Side-chain recognition between a minibinder and a bacterial DUF5615 protein

The target was a bacterial DUF5615 domain-containing protein, or possibly one domain of it: MTDIKLLADMNISPQTVTALQQQGLDIIRVSEVMDGTASDLEILEFARQENRVIVTQDLDFSMLLALGGYNKPSLITLRLSLTDPNIVTQKLIDTIPQVEQILTEGGAVTIEDASVRTRRLPMR

The starting design was a 67-residue minibinder: QTTAEIIGSFPFDDPDSYLNVKIRVTSKFPGMSNERLLKIVMTFKKYAGTKSDSEIENLFREKGYIQ

Modelled complex:
């Protein structure tokens, strides 16, 4: 069982969040902890303070980490050609154990169809 | 090349583009803070669908982000 705590951006299906919770992962959705007017910077600061890894399907948090020079929170970005919730769920189950160390220490992980790319934070 | 043209030259479906933008803009303006760089890029993204690069460049000057 991983100690990693996750925060799912709203572009992650509720089905994926539920399935990951059923696997024993500590994952919550942004909507459970912030109202709908929260900015991406506010979400990023919450994730840093609560030691949660952000999970998203767009590049807005990658932008903030790169430009802001932050060392946390860690980030998982999915860039899949098929975004069916079952596919997304399985990619996360398969990948998180393999990248647990960098997610703990501060990293940006990009999950693609055939590869996983990692970059330590702060981005250089 | 203007700051707006630099930002618009990178494909924002590539996660590496934002780091490349940072490198290019900080080379053009040594000593630019991360906070100001964020404001510049966020302003570009807000208006890129409705304003030209030259209009966005003027907006950067009006806001005091660049000289």
């Amino acid at each position: 069982m991983t100690d990693i705590k996750l925060l799912a951006d709203m572009n992650i299906s509720p089905q994926t969040v539920t399935a990951l919770q059923q696997q024993g992962l500590d994952i919550i959705r942004v909507s459970e902890v912030m109202d709908g007017t929260a900015s991406d910077l506010e979400i990023l600061e919450f994730a840093r303070q609560e030691n949660r890894v952000i999970v998203t399907q767009d590049l807005d948090f990658s932008m903030l980490l790169a430009l802001g020079g932050y060392n946390k929170p860690s980030l998982i970005t999915l860039r899949l050609s098929l975004t069916d919730p079952n596919i997304v769920t399985q990619k996360l189950i398969d990948t998180i154990p393999q990248v647990e160390q960098i997610l703990t220490e501060g990293g940006a992980v990009t999950i693609e169809d055939a590869s996983v790319r990692t970059r330590r934070l702060p981005m250089r | 090349q203007t700051t707006a043209e630099i930002i618009g030259s990178f494909p924002f479906d590539d996660p590496d583009s934002y780091l490349n933008v940072k490198i290019r803009v900080t080379s053009k303006f040594p000593g630019m803070s991360n906070e100001r760089l964020l404001k510049i890029v966020m302003t570009f993204k807000k208006y890129a669908g409705t304003k030209s690069d030259s209009e966005i460049e003027n907006l950067f000057r009006e806001k005091g982000y660049i000289q």

The site centered on a target helix bearing the nonpolar side chains M63, L64 and L67, with L59, M123 and several arginines nearby. From the binder's second helix, Y18 and K22 rested on target M63 and L67, while D16 formed salt bridges with target R117 and R119. The binder's third helix laid L37, L38, V41 and K45 across the same nonpolar patch.

All structures and binding effects described here came from computation rather than measurement. Each design carried one new binder mutation and was compared with the reference, the best design up to that point.

P15I, set against the starting design, gave stronger predicted binding. In the binder's second helix, proline had lain against target L59, whereas isoleucine met target S62 and M123. This packing apparently outweighed the loss of two hydrogen bonds, from the backbone of binder D13 to target R79 and from binder K22 to the backbone of target A66. This design became the reference.

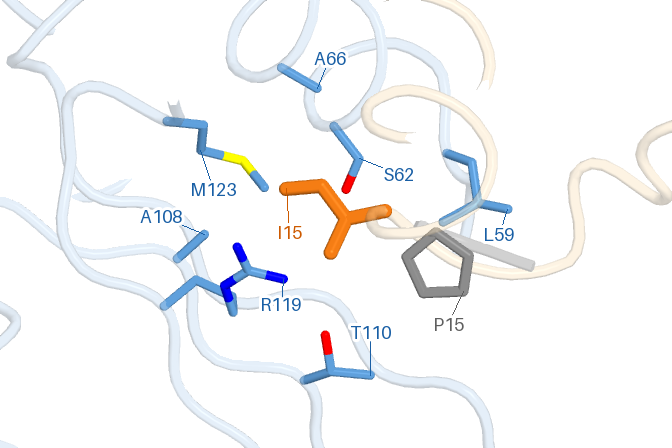
P15I near target L59, S62 and M123, with the old side chain in gray, the new one in orange and target residues in blue. Dashes in these pictures mark polar contacts in a single prediction; a bond that most other predictions lack is treated as absent in the text.

With K22F, the predicted affinity fell sharply. This second-helix lysine had rested on target L67, and the mutant could not be placed on the target with confidence. Lysine offers a flexible hydrocarbon stem and a polar tip, for which a rigid ring may have been a poor substitute.

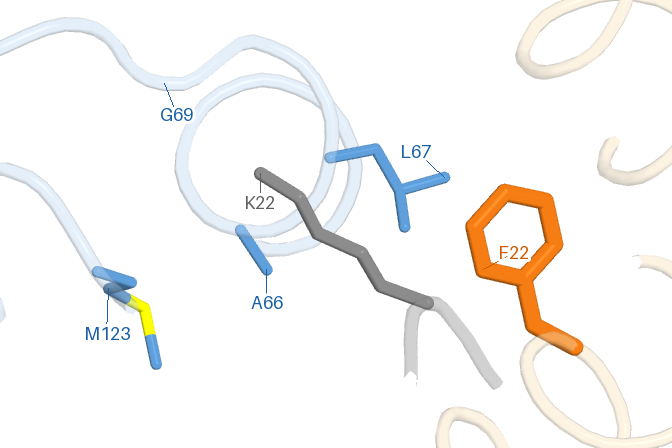
K22F, overlaid on the reference pose, near target A66, L67 and M123.

The L37Q design was assessed next, and its modelled binding was far weaker than that of the reference. Leucine in the third helix had touched target L67, but the polar glutamine found no lasting partner. Although binder L19 gained contact with target A66, binder D14 lost a salt bridge to target R117, and binder Y18 and M42 left target L67 and M63, respectively. The disturbance thus seemed to spread across the interface.

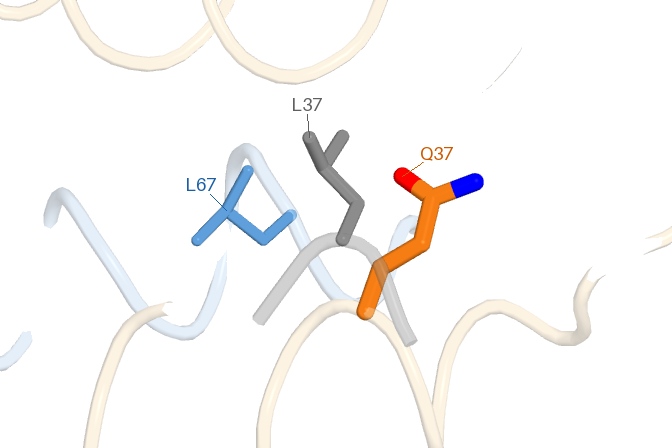
L37Q beside target L67.

L19Y, within the binder's second helix, was predicted to favor binding. Tyrosine kept leucine's partners, target M123 and R124, and aromatic rings generally pack well against both methionine and arginine. Elsewhere, binder K22 gained a hydrogen bond to the backbone of target L67 and binder L38 reached target M63, while binder Y18 lost contact with target L67. The mutation joined P15I in the reference.

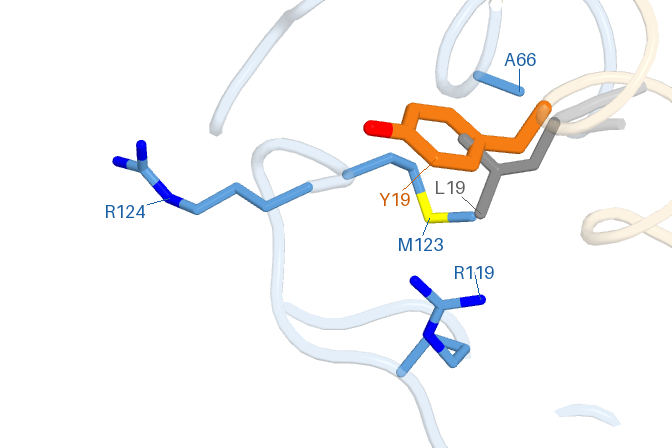
L19Y near target M123 and R124.

For I15F, the predicted outcome was a large loss of affinity. Phenylalanine retained target S62 and M123 and added A66, A108 and R119. Binder Y18 gained target S62 and L67, and the hydrogen bond from binder K22 moved along the target backbone from L67 to A66. The wider contacts did not explain the loss, though the ring may have been too bulky to fit without strain.

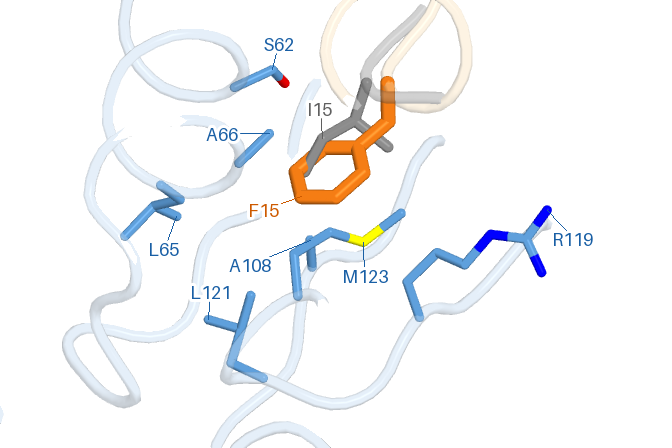
I15F among target S62, A66, A108, R119 and M123.

Introduced into the third helix, L38A was a setback for computed binding. Leucine had spanned target M63, L64 and L67, whereas alanine only grazed L67. A lone methyl group probably left this nonpolar surface poorly covered.

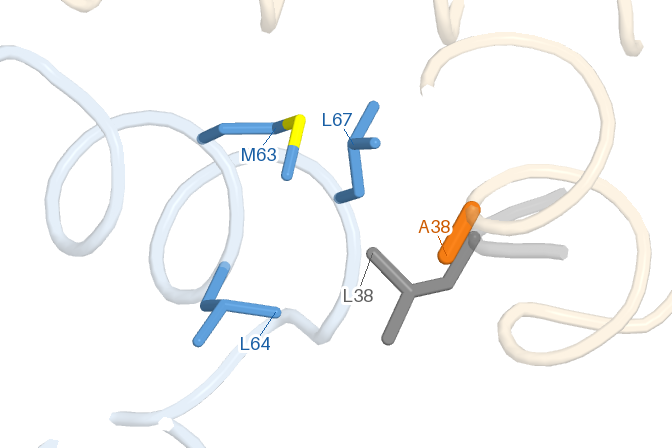
L38A facing target M63, L64 and L67.

L37V, compared with the reference, was equivalent in predicted binding. The shorter valine scarcely reached leucine's partner, target L67. Binder Y18 gained contact with that residue, and binder K22 lost its hydrogen bond to it. Nonpolar character seemed to matter more here than close contact, and the reference kept leucine.

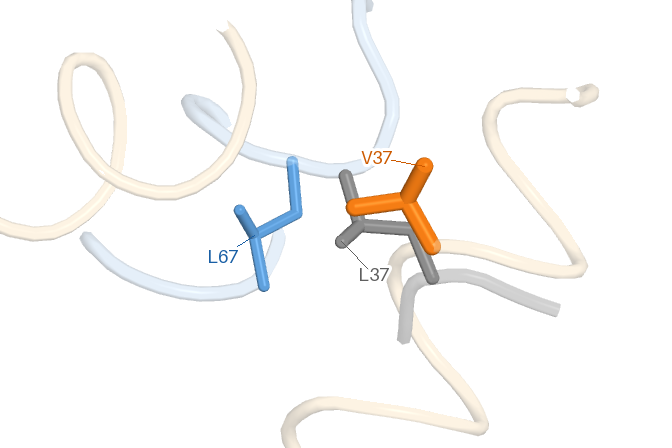
L37V beside target L67.

With D16F, the expected affinity dropped steeply. The second-helix aspartate had formed a salt bridge with target R119, while phenylalanine merely brushed target R119 and M123. The likely cost was a charge pair given up for almost no packing.

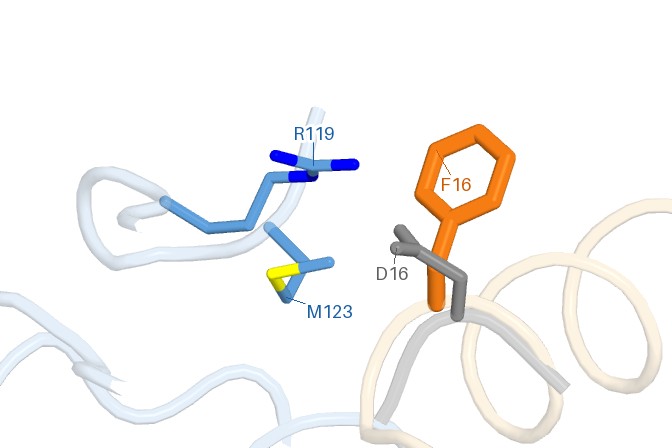
D16F near target R119 and M123.

When the D14P design was assessed, its computed binding was much weaker than that of the reference. This loop aspartate had lightly touched target L59, and proline lay against target R117 instead. Binder I15 and Y18 gained target A66 and S62, respectively, and binder K45 formed a salt bridge with target D60. These gains left the result unexplained, but proline may have constrained the loop, and it removed a negative charge near the target's arginines.

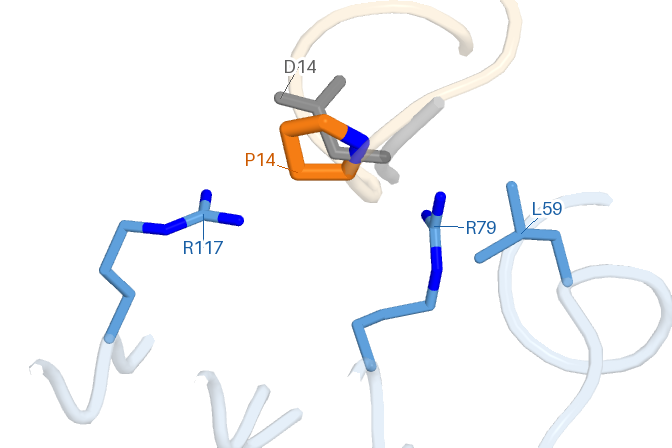
D14P near target L59, R79 and R117.

L37E, within the binding region, was predicted to disfavor binding strongly. Leucine had contacted target L67, but with glutamate no reliable bound arrangement emerged. Burying a charge in nonpolar surroundings is costly, which may account for the result.

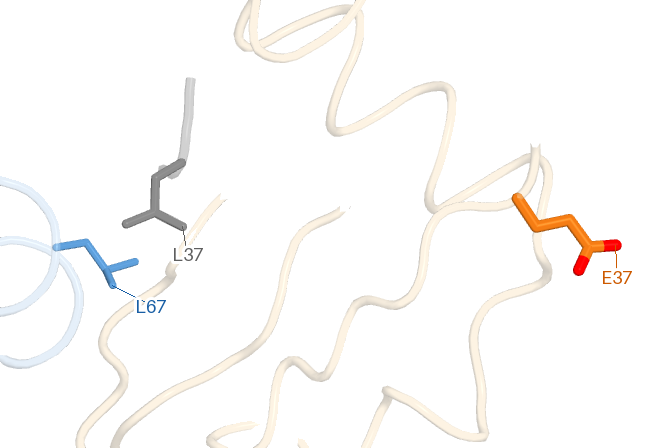
L37E, overlaid on the reference pose, beside target L67.

For I15Q, the prediction was a large loss of affinity. Glutamine stayed against target S62 and hydrogen-bonded to it and to target T110, but gave up isoleucine's contact with target M123. Binder Y19 gained target R119, and binder K22 switched its hydrogen bond from the backbone of target L67 to that of A66. The new bonds probably did not repay the lost packing and the cost of stripping water from the amide.

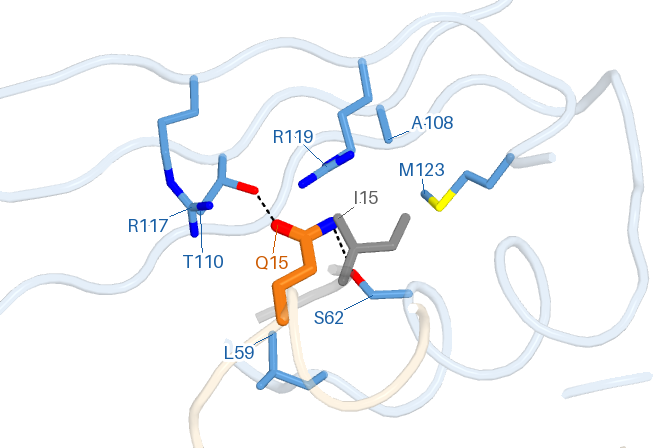
I15Q among target S62, T110 and M123.

Introduced into the binder, K45P was a severe setback for predicted binding. Lysine had lain on target M63, and the mutant had no convincing placement on the target. Proline lacks the amide hydrogen used in helical hydrogen bonding, so it may have distorted the third helix as well as removing a contact.

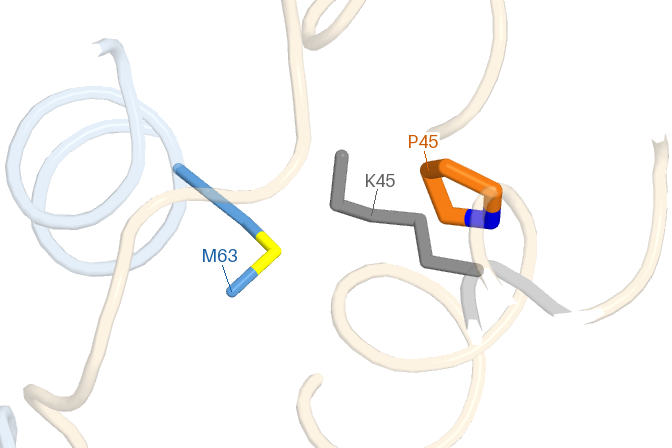
K45P, overlaid on the reference pose, beside target M63.

L38I, set against the reference, gave stronger modelled binding. Isoleucine kept target L64 and L67 but dropped leucine's contact with M63. The contacts alone did not explain the gain, although the differently branched side chain may have fitted better while preserving the bulk that alanine lacked. The mutation was carried forward with P15I and L19Y.

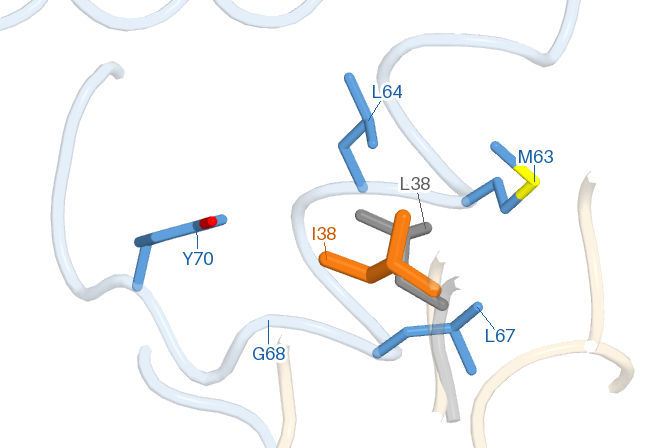
L38I facing target M63, L64 and L67.

With L37M, the predicted affinity stayed about where it was. Methionine rested on target L67 as leucine had, consistent with a position that accepted nonpolar side chains of moderate size. The reference was unchanged.

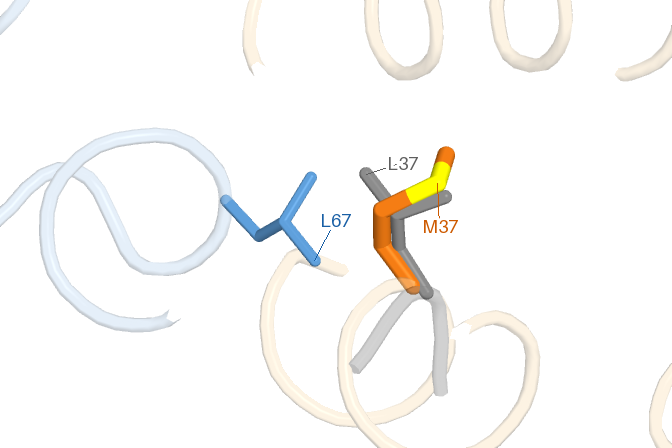
L37M beside target L67.

The F12Q design, assessed in turn, was on par with the reference in computed binding. Both side chains only skimmed target L59 from a binder loop, which suggested that the ring contributed little to recognition. The mutation was not retained.

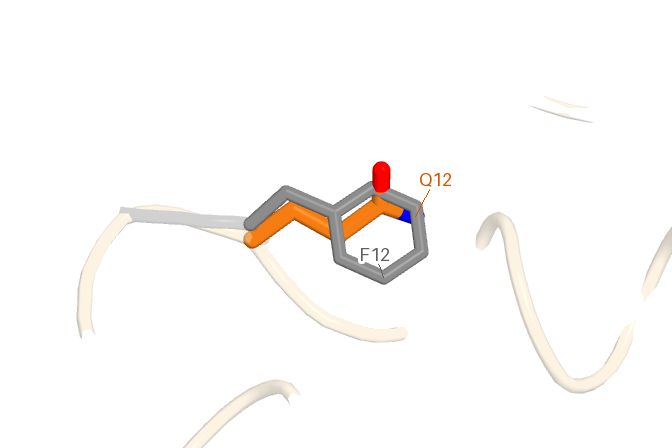
Close-up of F12Q in the binder.

K63L, in the binder's fourth helix, had an essentially neutral influence on predicted binding. Neither lysine nor leucine made sustained contact with the target, so the lost charge presumably mattered little. The reference kept lysine.

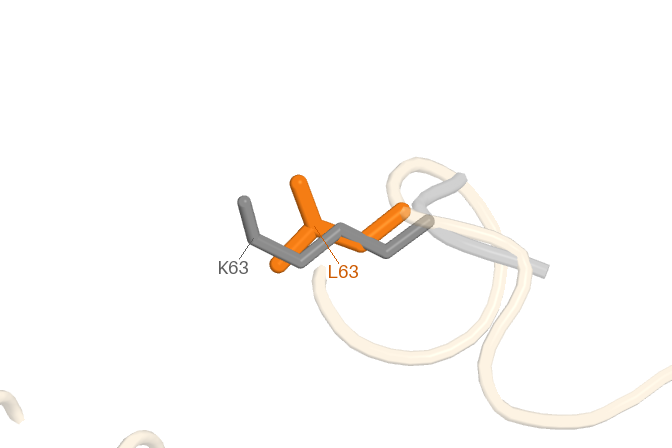
Close-up of K63L in the binder.

For L37W, the computed outcome was a large loss of affinity. Where leucine had sat against target L67, tryptophan left the binding arrangement uncertain. Since valine and methionine were tolerated, the large indole ring probably exceeded the available space.

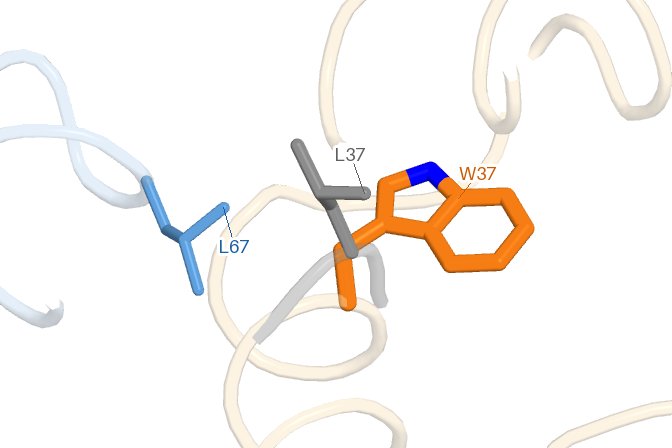
L37W, overlaid on the reference pose, beside target L67.

The best design combined P15I, L19Y and L38I. Its interface was modelled with confidence, and its predicted binding was far stronger than that of the starting design.

Its sequence was: QTTAEIIGSFPFDDIDSYYNVKIRVTSKFPGMSNERLIKIVMTFKKYAGTKSDSEIENLFREKGYIQ

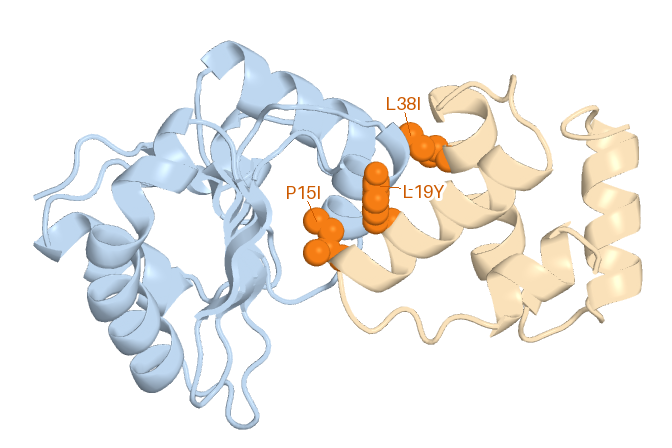
The final complex, with the target in pale blue, the binder in pale orange and the side chains changed by P15I, L19Y and L38I as orange spheres.

Overall, the predictions favored a binder that covered target M63, L64 and L67 with nonpolar side chains of the appropriate size. Isoleucine did best of those tried at binder position 38, and leucine, valine and methionine served about equally at 37. Binder Y18, K22, V41, M42 and K45 completed this cover. Hydrogen bonds joined binder K22 and N34 to the backbone of target L67 and G68, and the backbone of binder D13 to target R79. Of these supporting residues, only the two lysines were tested by mutation.

Around target M123, the predictions favored isoleucine at binder position 15, tyrosine at 19, and aspartate at 16 to pair with target R119. They were indifferent to the changes tried at binder positions 12 and 63. They weighed against large aromatic rings at 15, 16, 22 and 37, glutamine at 15, polar or acidic side chains at 37, truncation at 38, and proline at 14 or 45. Matching size and polarity to each part of the site appeared to count for more than adding contacts.